Interviewer: The target is an archaeal polymerase nucleotidyl transferase domain-containing protein.

Target sequence: MSLDYFKEEWERRINMLKNARQYLKVIKRVCVNEISAECKVILFGSVARGNYRLDSDVDVLVIVPNIKDEWDRSKISVKLHKAINAWDPFEIHVITPEEYKNWYSKFIDIWEEIT

Starting minibinder: DELEKFLKELIKLYKKVKNGEITKEEAAKSLKKILKNFNDENKEEGFPEVEKYNKKVKKLIKKEGRKEDADEEILEILFGIQNILFTIKILLVQ

Computed backbone of the complex, before any changes:
Amino acid sequence: MSLDYFKEEWERRINMLKNARQYLKVIKRVCVNEISAECKVILFGSVARGNYRLDSDVDVLVIVPNIKDEWDRSKISVKLHKAINAWDPFEIHVITPEEYKNWYSKFIDIWEEIT
Amino acid sequence: DELEKFLKELIKLYKKVKNGEITKEEAAKSLKKILKNFNDENKEEGFPEVEKYNKKVKKLIKKEGRKEDADEEILEILFGIQNILFTIKILLVQ
Repeated sequence: MSLDYFKEEWERRINMLKNARQYLKVIKRVCVNEISAECKVILFGSVARGNYRLDSDVDVLVIVPNIKDEWDRSKISVKLHKAINAWDPFEIHVITPEEYKNWYSKFIDIWEEIT
Repeated sequence: DELEKFLKELIKLYKKVKNGEITKEEAAKSLKKILKNFNDENKEEGFPEVEKYNKKVKKLIKKEGRKEDADEEILEILFGIQNILFTIKILLVQ
């Protein structure tokens, strides 16, 4: 890979990390309008804490009440990534409200709900 | 095909843990076996750690996502693996 490619990729990641919330608002809108009116989007991890590094991910919970099976989660992930036209650095976890209440909420320390 | 088989094995394990059919210790052993079998079938050396596989999956997503015509079926499978590995890790901590 050329040095120009590394510079472009580095700048892309920095821009997305800095502007993560703008991308997540698009995810929230698409999820509410096209997947479930009850969809919730939660930012967590280093971006939510404000101490992210260049190699960090944007860690996102997308809470959807009516996930039919595990493949449905993956299809929703693809749809949401396409809505923001980005794969890396976003790590999108599609979960149910029950999974959030019982498991994820106990794991996550600092978080921000995207409205 | 290899990634899809791997994902299906992880889904089976997740369902057992979710439904309380196995203990955390049993689930951890099963996870190690699934990771080892996937590594052996791909002729990779060593015993894989969960964190190693998380990094490998992220690299594969980034590689596929850089393509102008990224294969959404491959990405669908990779996202599935990424998400379920994370969920299993959280369940085993509880």

Designer: All structures and binding effects here are predicted, not measured.

Interviewer: Binder Lys18, Glu72 and Ile90 touch target Trp103, Lys82 and the Trp103/Tyr104/Phe107 cluster, respectively. How does K18W/E72M/I90L alter recognition?

Designer: Predicted recognition worsens. Trp18 adds target Glu98, but Met72 gives up a salt bridge to Lys82 and Leu90 loses Trp103. Either loss could be responsible.

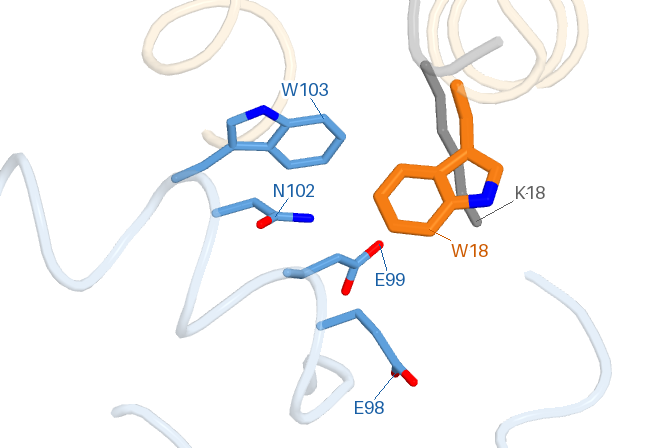
K18W near target Glu98 and Trp103, with the old side chain gray, the new orange and target residues blue. Throughout, dashed lines are the polar contacts of just the one model drawn; only those that persist from model to model count as bonds in the text.

Interviewer: Binder Lys58 forms salt bridges with target Asp57 and Glu91. Does K58R/E72M/I90L favour complex formation?

Designer: Formation is disfavoured in the model. Arg58 adds a bridge to target Asp88, yet the same Lys82 and Trp103 contacts disappear, casting suspicion on the two repeated changes.

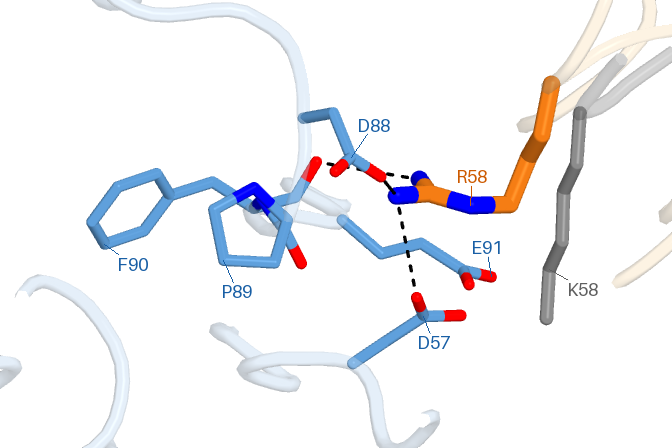
K58R near target Asp57, Asp88 and Glu91.

Interviewer: Binder Gly65 grazes target Trp87, while Glu76 meets target Ser74, Lys75 and Val78. My colleague thinks G65V/E76L binds more poorly than the best design so far. Do you?

Designer: No, predicted binding is comparable. Val65 rests against Trp87, and Leu76 keeps the backbone hydrogen bond to Ser74, which needs no particular side chain.

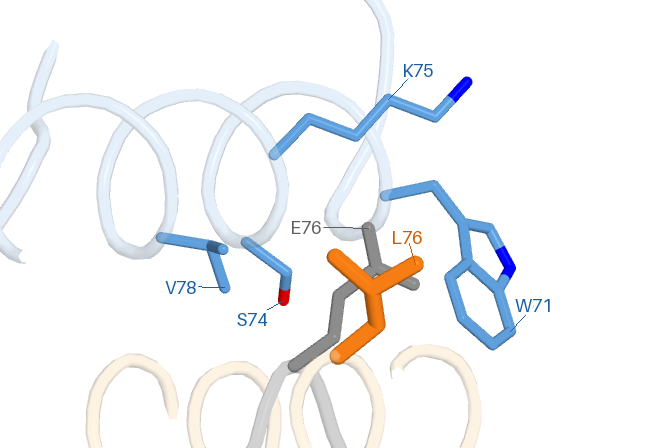
E76L near target Trp71, Ser74, Lys75 and Val78.

Interviewer: Binder Gln82 touches target Glu91, and Leu91 touches target Trp103. Does G65Q/Q82Y/L91Y leave affinity intact?

Designer: No, predicted affinity drops sharply. The binder cannot be placed reliably, so crowding by three larger residues is only a guess.

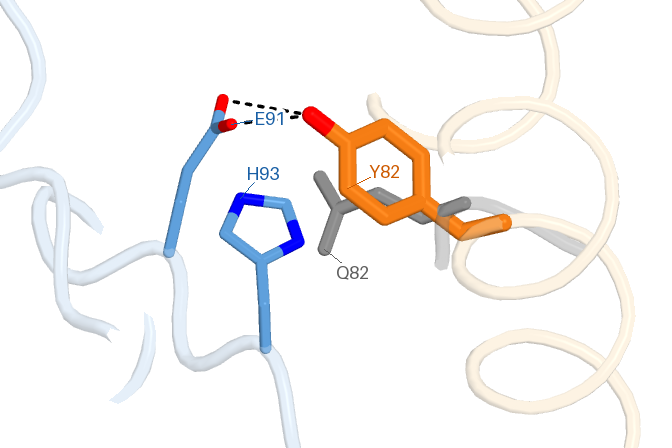
Q82Y near target Glu91 and His93.

Interviewer: Binder Asn83 hydrogen-bonds to target His93, and Gln94 skims target Trp103 and Lys106. Would E76T/N83S/Q94L make the complex more or less stable?

Designer: About equally stable, as modelled. Thr76 retains the Ser74 bond. Ser83 loses His93, perhaps offset by Leu94 settling against Trp103 and Lys106.

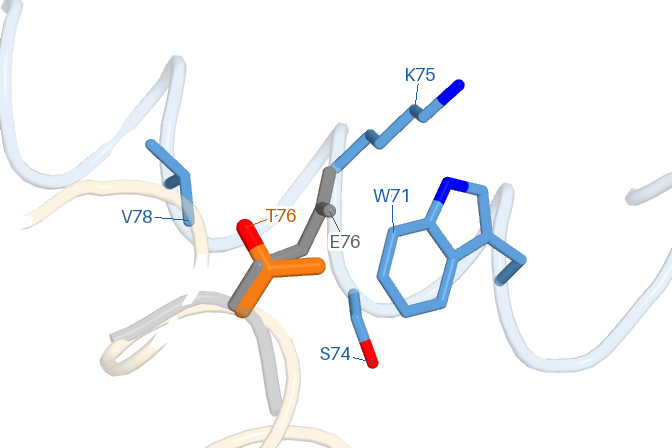
E76T near target Trp71 and Ser74.

Interviewer: Binder Tyr14 touches target Glu70 and Trp103 and hydrogen-bonds to Glu99, while Lys29 has no lasting contact. How does Y14K/K29A/N83M alter recognition?

Designer: Predicted recognition improves, making this the best design so far. Lys14 forms a salt bridge with target Glu70, despite nearby Arg73. Met83 trades its predecessor's hydrogen bond for packing against target Arg73, Ile92, His93 and Val94. Charge pairing and a long, flexible nonpolar chain may both help.

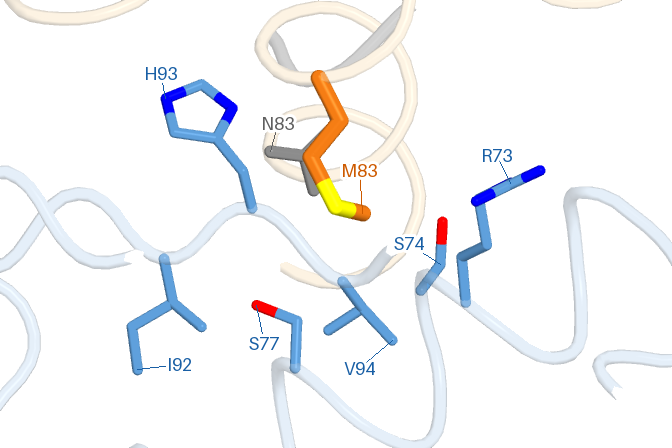
N83M near target Arg73, Ile92, His93 and Val94.

Interviewer: Binder Phe79 lies against target Ser77, Val78, His81 and Trp87, and Phe86 against target Phe44, His93, Tyr104 and Phe107. Does F79E/F86Q favour complex formation?

Designer: It is predicted to disfavour it. Glu79 hydrogen-bonds to Ser77 but loses Val78 and His81, and Gln86 keeps only His93. Polar groups probably cover these largely hydrophobic patches poorly.

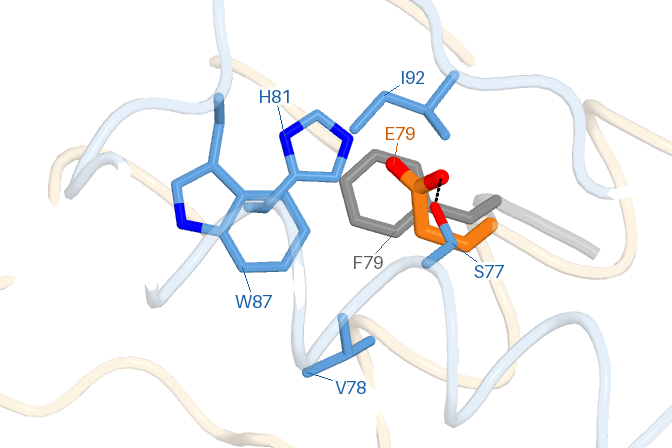
F79E near target Ser77, Val78, His81 and Trp87.

Interviewer: Binder Ile84 just brushes target Glu70. Is my colleague right that F79L/I84Q binds more poorly?

Designer: No, it is predicted to bind more strongly and becomes the best design so far. Leu79 keeps all four of phenylalanine's partners, suggesting a ring is unnecessary. Gln84's amide hydrogen-bonds to Glu70, which isoleucine's side chain cannot do. Their separate contributions are unknown.

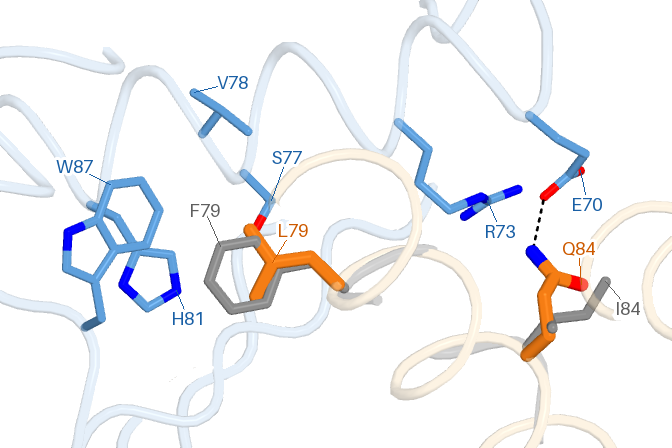
F79L/I84Q near target Glu70, Val78, His81 and Trp87.

Interviewer: Binder Leu7 touches target Trp71, while Ile90 and Leu91 share target Trp103. Does L7F/I90V/L91I leave affinity intact?

Designer: Yes, computed affinity holds, though the changes are not kept. Phe7 adds target Glu70, and Val90 and Ile91 preserve the aromatic contacts, as seems reasonable for similar hydrophobic residues.

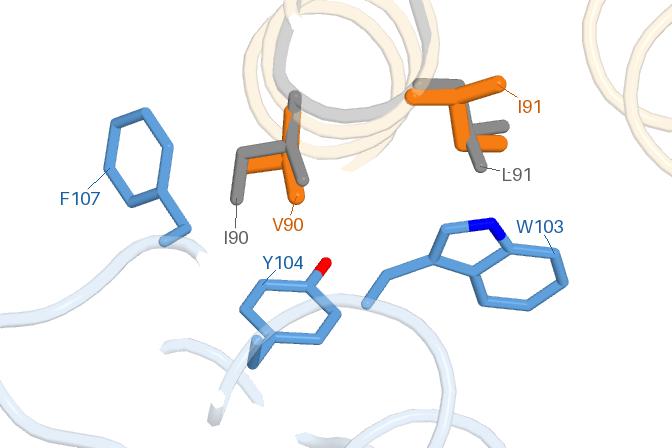
I90V/L91I near target Trp103, Tyr104 and Phe107.

Interviewer: Binder Arg66 hydrogen-bonds to target Tyr5, and Asn37 has no regular partner. Would N37K/R66E/L91I make the complex more or less stable?

Designer: Predicted stability is about equal. Glu66 loses that bond and approaches the like-charged target Glu9, so this contact seems to matter little.

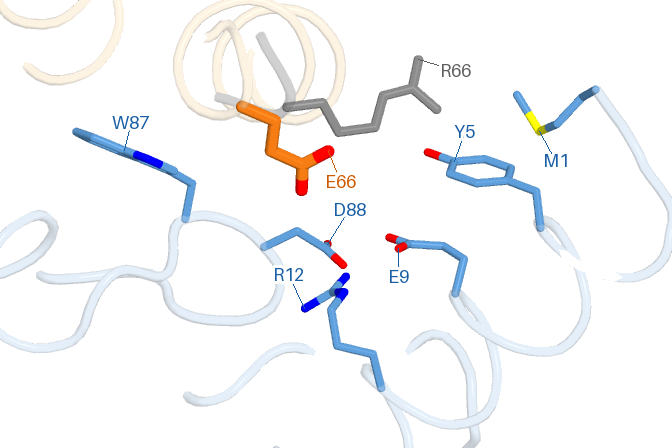
R66E near target Tyr5 and Glu9.

Interviewer: Binder Gln82 still touches target Glu91, and Phe86 its aromatic pocket. How does Q82H/F86N alter recognition?

Designer: Modelled recognition worsens greatly. His82 hydrogen-bonds to Glu91, but Asn86 holds no lasting contact, and binder Met83 loses target His93 and Val94. As with glutamine at 86, the emptied pocket is the likely cost.

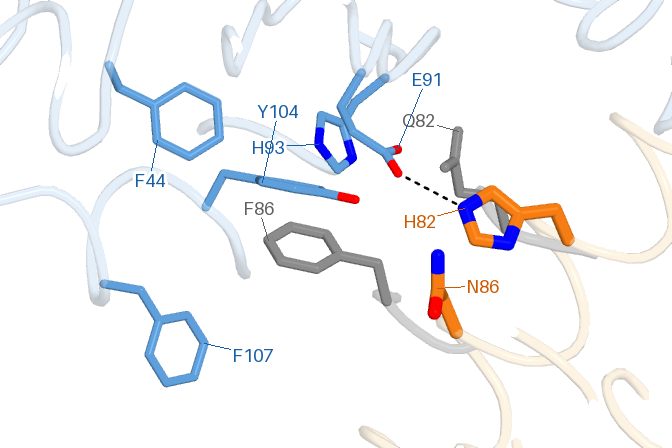
Q82H/F86N near target Phe44, Glu91, His93, Tyr104 and Phe107.

Interviewer: Binder Leu75 rests against target Trp87, and Arg66 bonds to target Tyr5. Does R66I/L75F favour complex formation?

Designer: Predicted formation is strongly disfavoured, with no dependable binding arrangement. Since an earlier mutant tolerates losing Arg66, I suspect the bulk of Phe75, though Ile66 could also contribute.

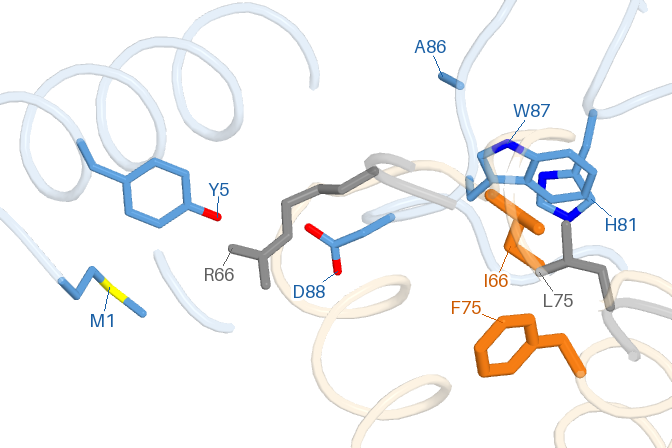
R66I/L75F laid onto the earlier design's pose, near target Tyr5 and Trp87.

Interviewer: Binder Leu7 touches target Trp71, while Glu45 and Val93 lack steady partners. My colleague expects L7F/E45D/V93S to bind more poorly. Your opinion?

Designer: It is predicted to bind more strongly, and is now the best design so far. Phe7 spans target Glu70 and Trp71, Ser93 grazes target Phe107, and binder Gly80 regains a backbone hydrogen bond to target Ser74. L7F also appears in a neutral mutant, so I cannot credit it alone.

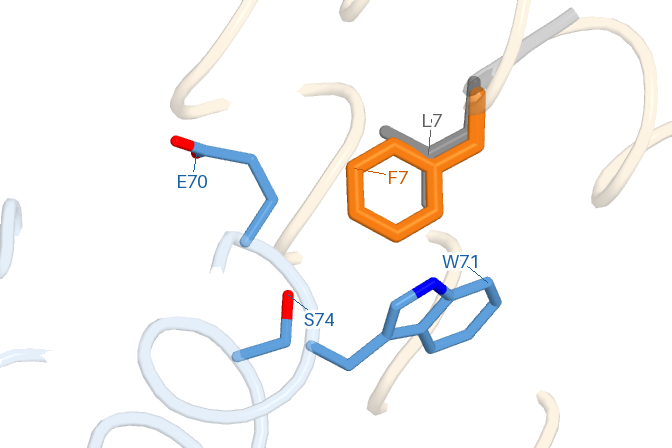
L7F near target Glu70 and Trp71.

Interviewer: Binder Glu76 bonds to target Ser74, Leu79 sits by target Val78, and Ile90 meets the aromatic cluster. Does E76D/L79F/I90Q leave affinity intact?

Designer: No, expected affinity falls steeply, and the binder's placement is uncertain. Phe79 is accommodated in earlier designs, so suspicion falls on Asp76, a poor helix former, or polar Gln90.

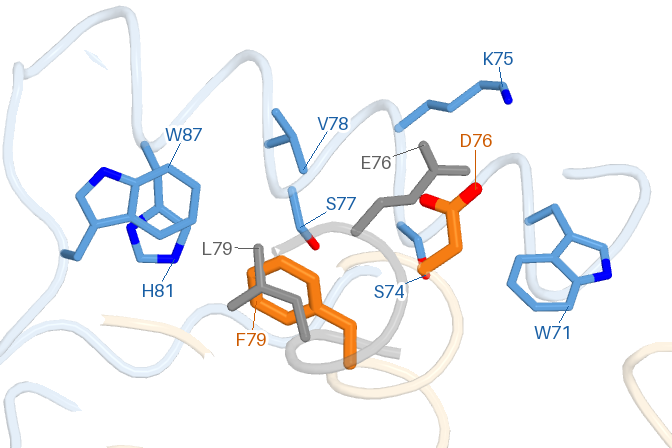
E76D/L79F near target Ser74, Val78 and Trp87.

Interviewer: Binder Lys14 and Gln84 both engage target Glu70, and Leu91 touches target Trp103. Would K14V/Q84N/L91H make the complex more or less stable?

Designer: Less stable, in the prediction. Asn84 and His91 keep their partners, but Val14 loses contact. The missing salt bridge is a plausible cause.

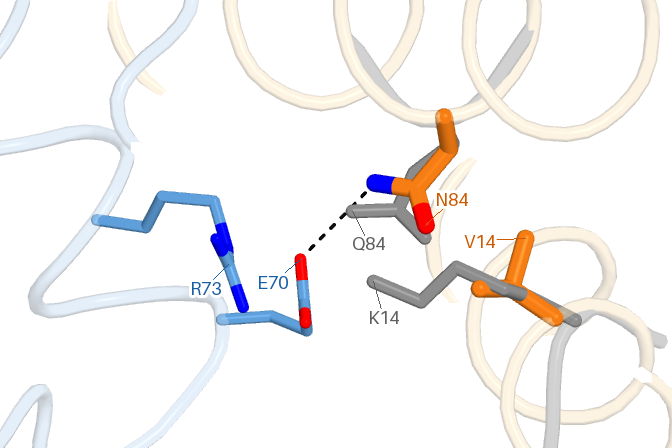
K14V/Q84N near target Glu70 and Arg73.

Interviewer: Binder Met83 lies against target Arg73, Ser74, His93 and Val94. How does K14F/M83E/L91K alter recognition?

Designer: Predicted recognition is far worse. Lys91 still touches target Trp103, and Glu83 hydrogen-bonds to target His93 and Tyr104, but loses methionine's other partners. Phe14 exchanges the salt bridge for target Trp71, which binder Glu4 and Phe7 abandon. A shifted first helix and a partly buried charge could both hurt.

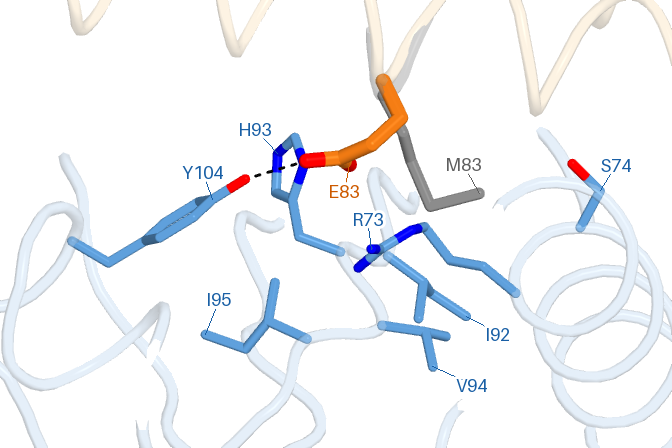
M83E near target Arg73, His93, Val94 and Tyr104.

Interviewer: Binder Lys36 has no persistent contact, and Ile90 meets target Trp103, Tyr104 and Phe107. Does K36S/I90V favour complex formation?

Designer: Predicted formation is essentially unaffected. Val90 again reaches all three rings, so isoleucine's extra carbon seems dispensable.

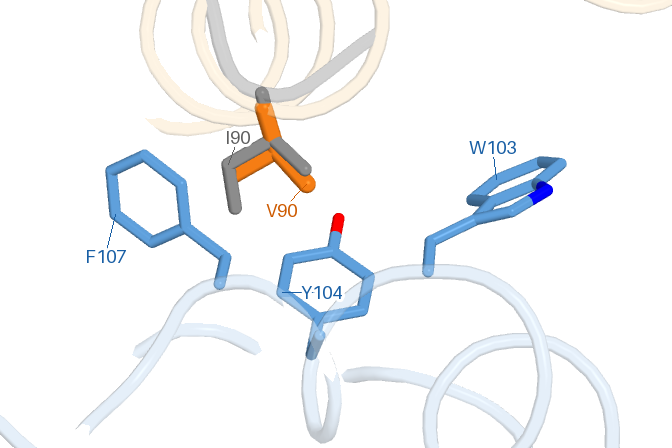
I90V near target Trp103, Tyr104 and Phe107.

Interviewer: Which design is best overall?

Designer: The one combining Y14K/K29A/N83M, F79L/I84Q and L7F/E45D/V93S, predicted to bind far better than the start.

Final sequence: DELEKFFKELIKLKKKVKNGEITKEEAAASLKKILKNFNDENKEDGFPEVEKYNKKVKKLIKKEGRKEDADEEILEILLGIQMQLFTIKILLSQ

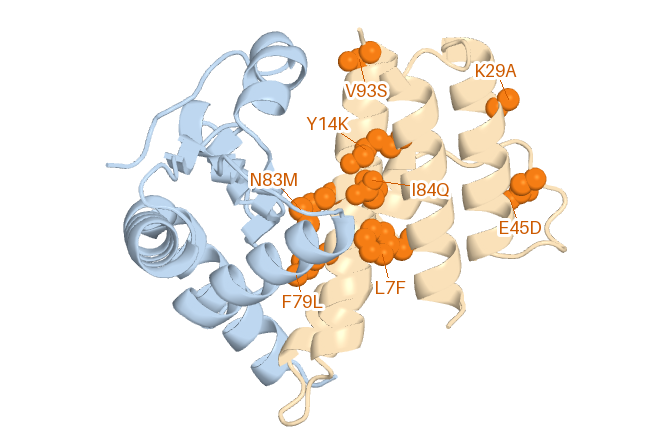
The final complex, with the target pale blue, the binder pale orange and changed side chains as orange spheres.

Interviewer: What does this target want from a binder?

Designer: The predictions favour a largely hydrophobic face on the binder's fourth helix: leucines at 75 and 79 against target Trp87, methionine at 83 beside target His93 and Val94, phenylalanine at 86 in the aromatic pocket, and isoleucine or valine at 90 across target Trp103, Tyr104 and Phe107. On the first helix, a hydrophobic residue at 7 covers target Trp71.

They also favour polar partners around that face: binder Lys14 and Gln84 for target Glu70, Lys58 for target Asp57 and Glu91, and Glu72 for target Lys82. Binder position 76 accepts glutamate, leucine or threonine.

Since every mutant combines changes, the warnings are inferences. Avoid acidic residues at binder 79 and 83, polar ones at 86 and 90, extra bulk at 75, and losing the salt bridges at 14 and 72. In these predictions, a new hydrogen bond seldom repays lost hydrophobic packing.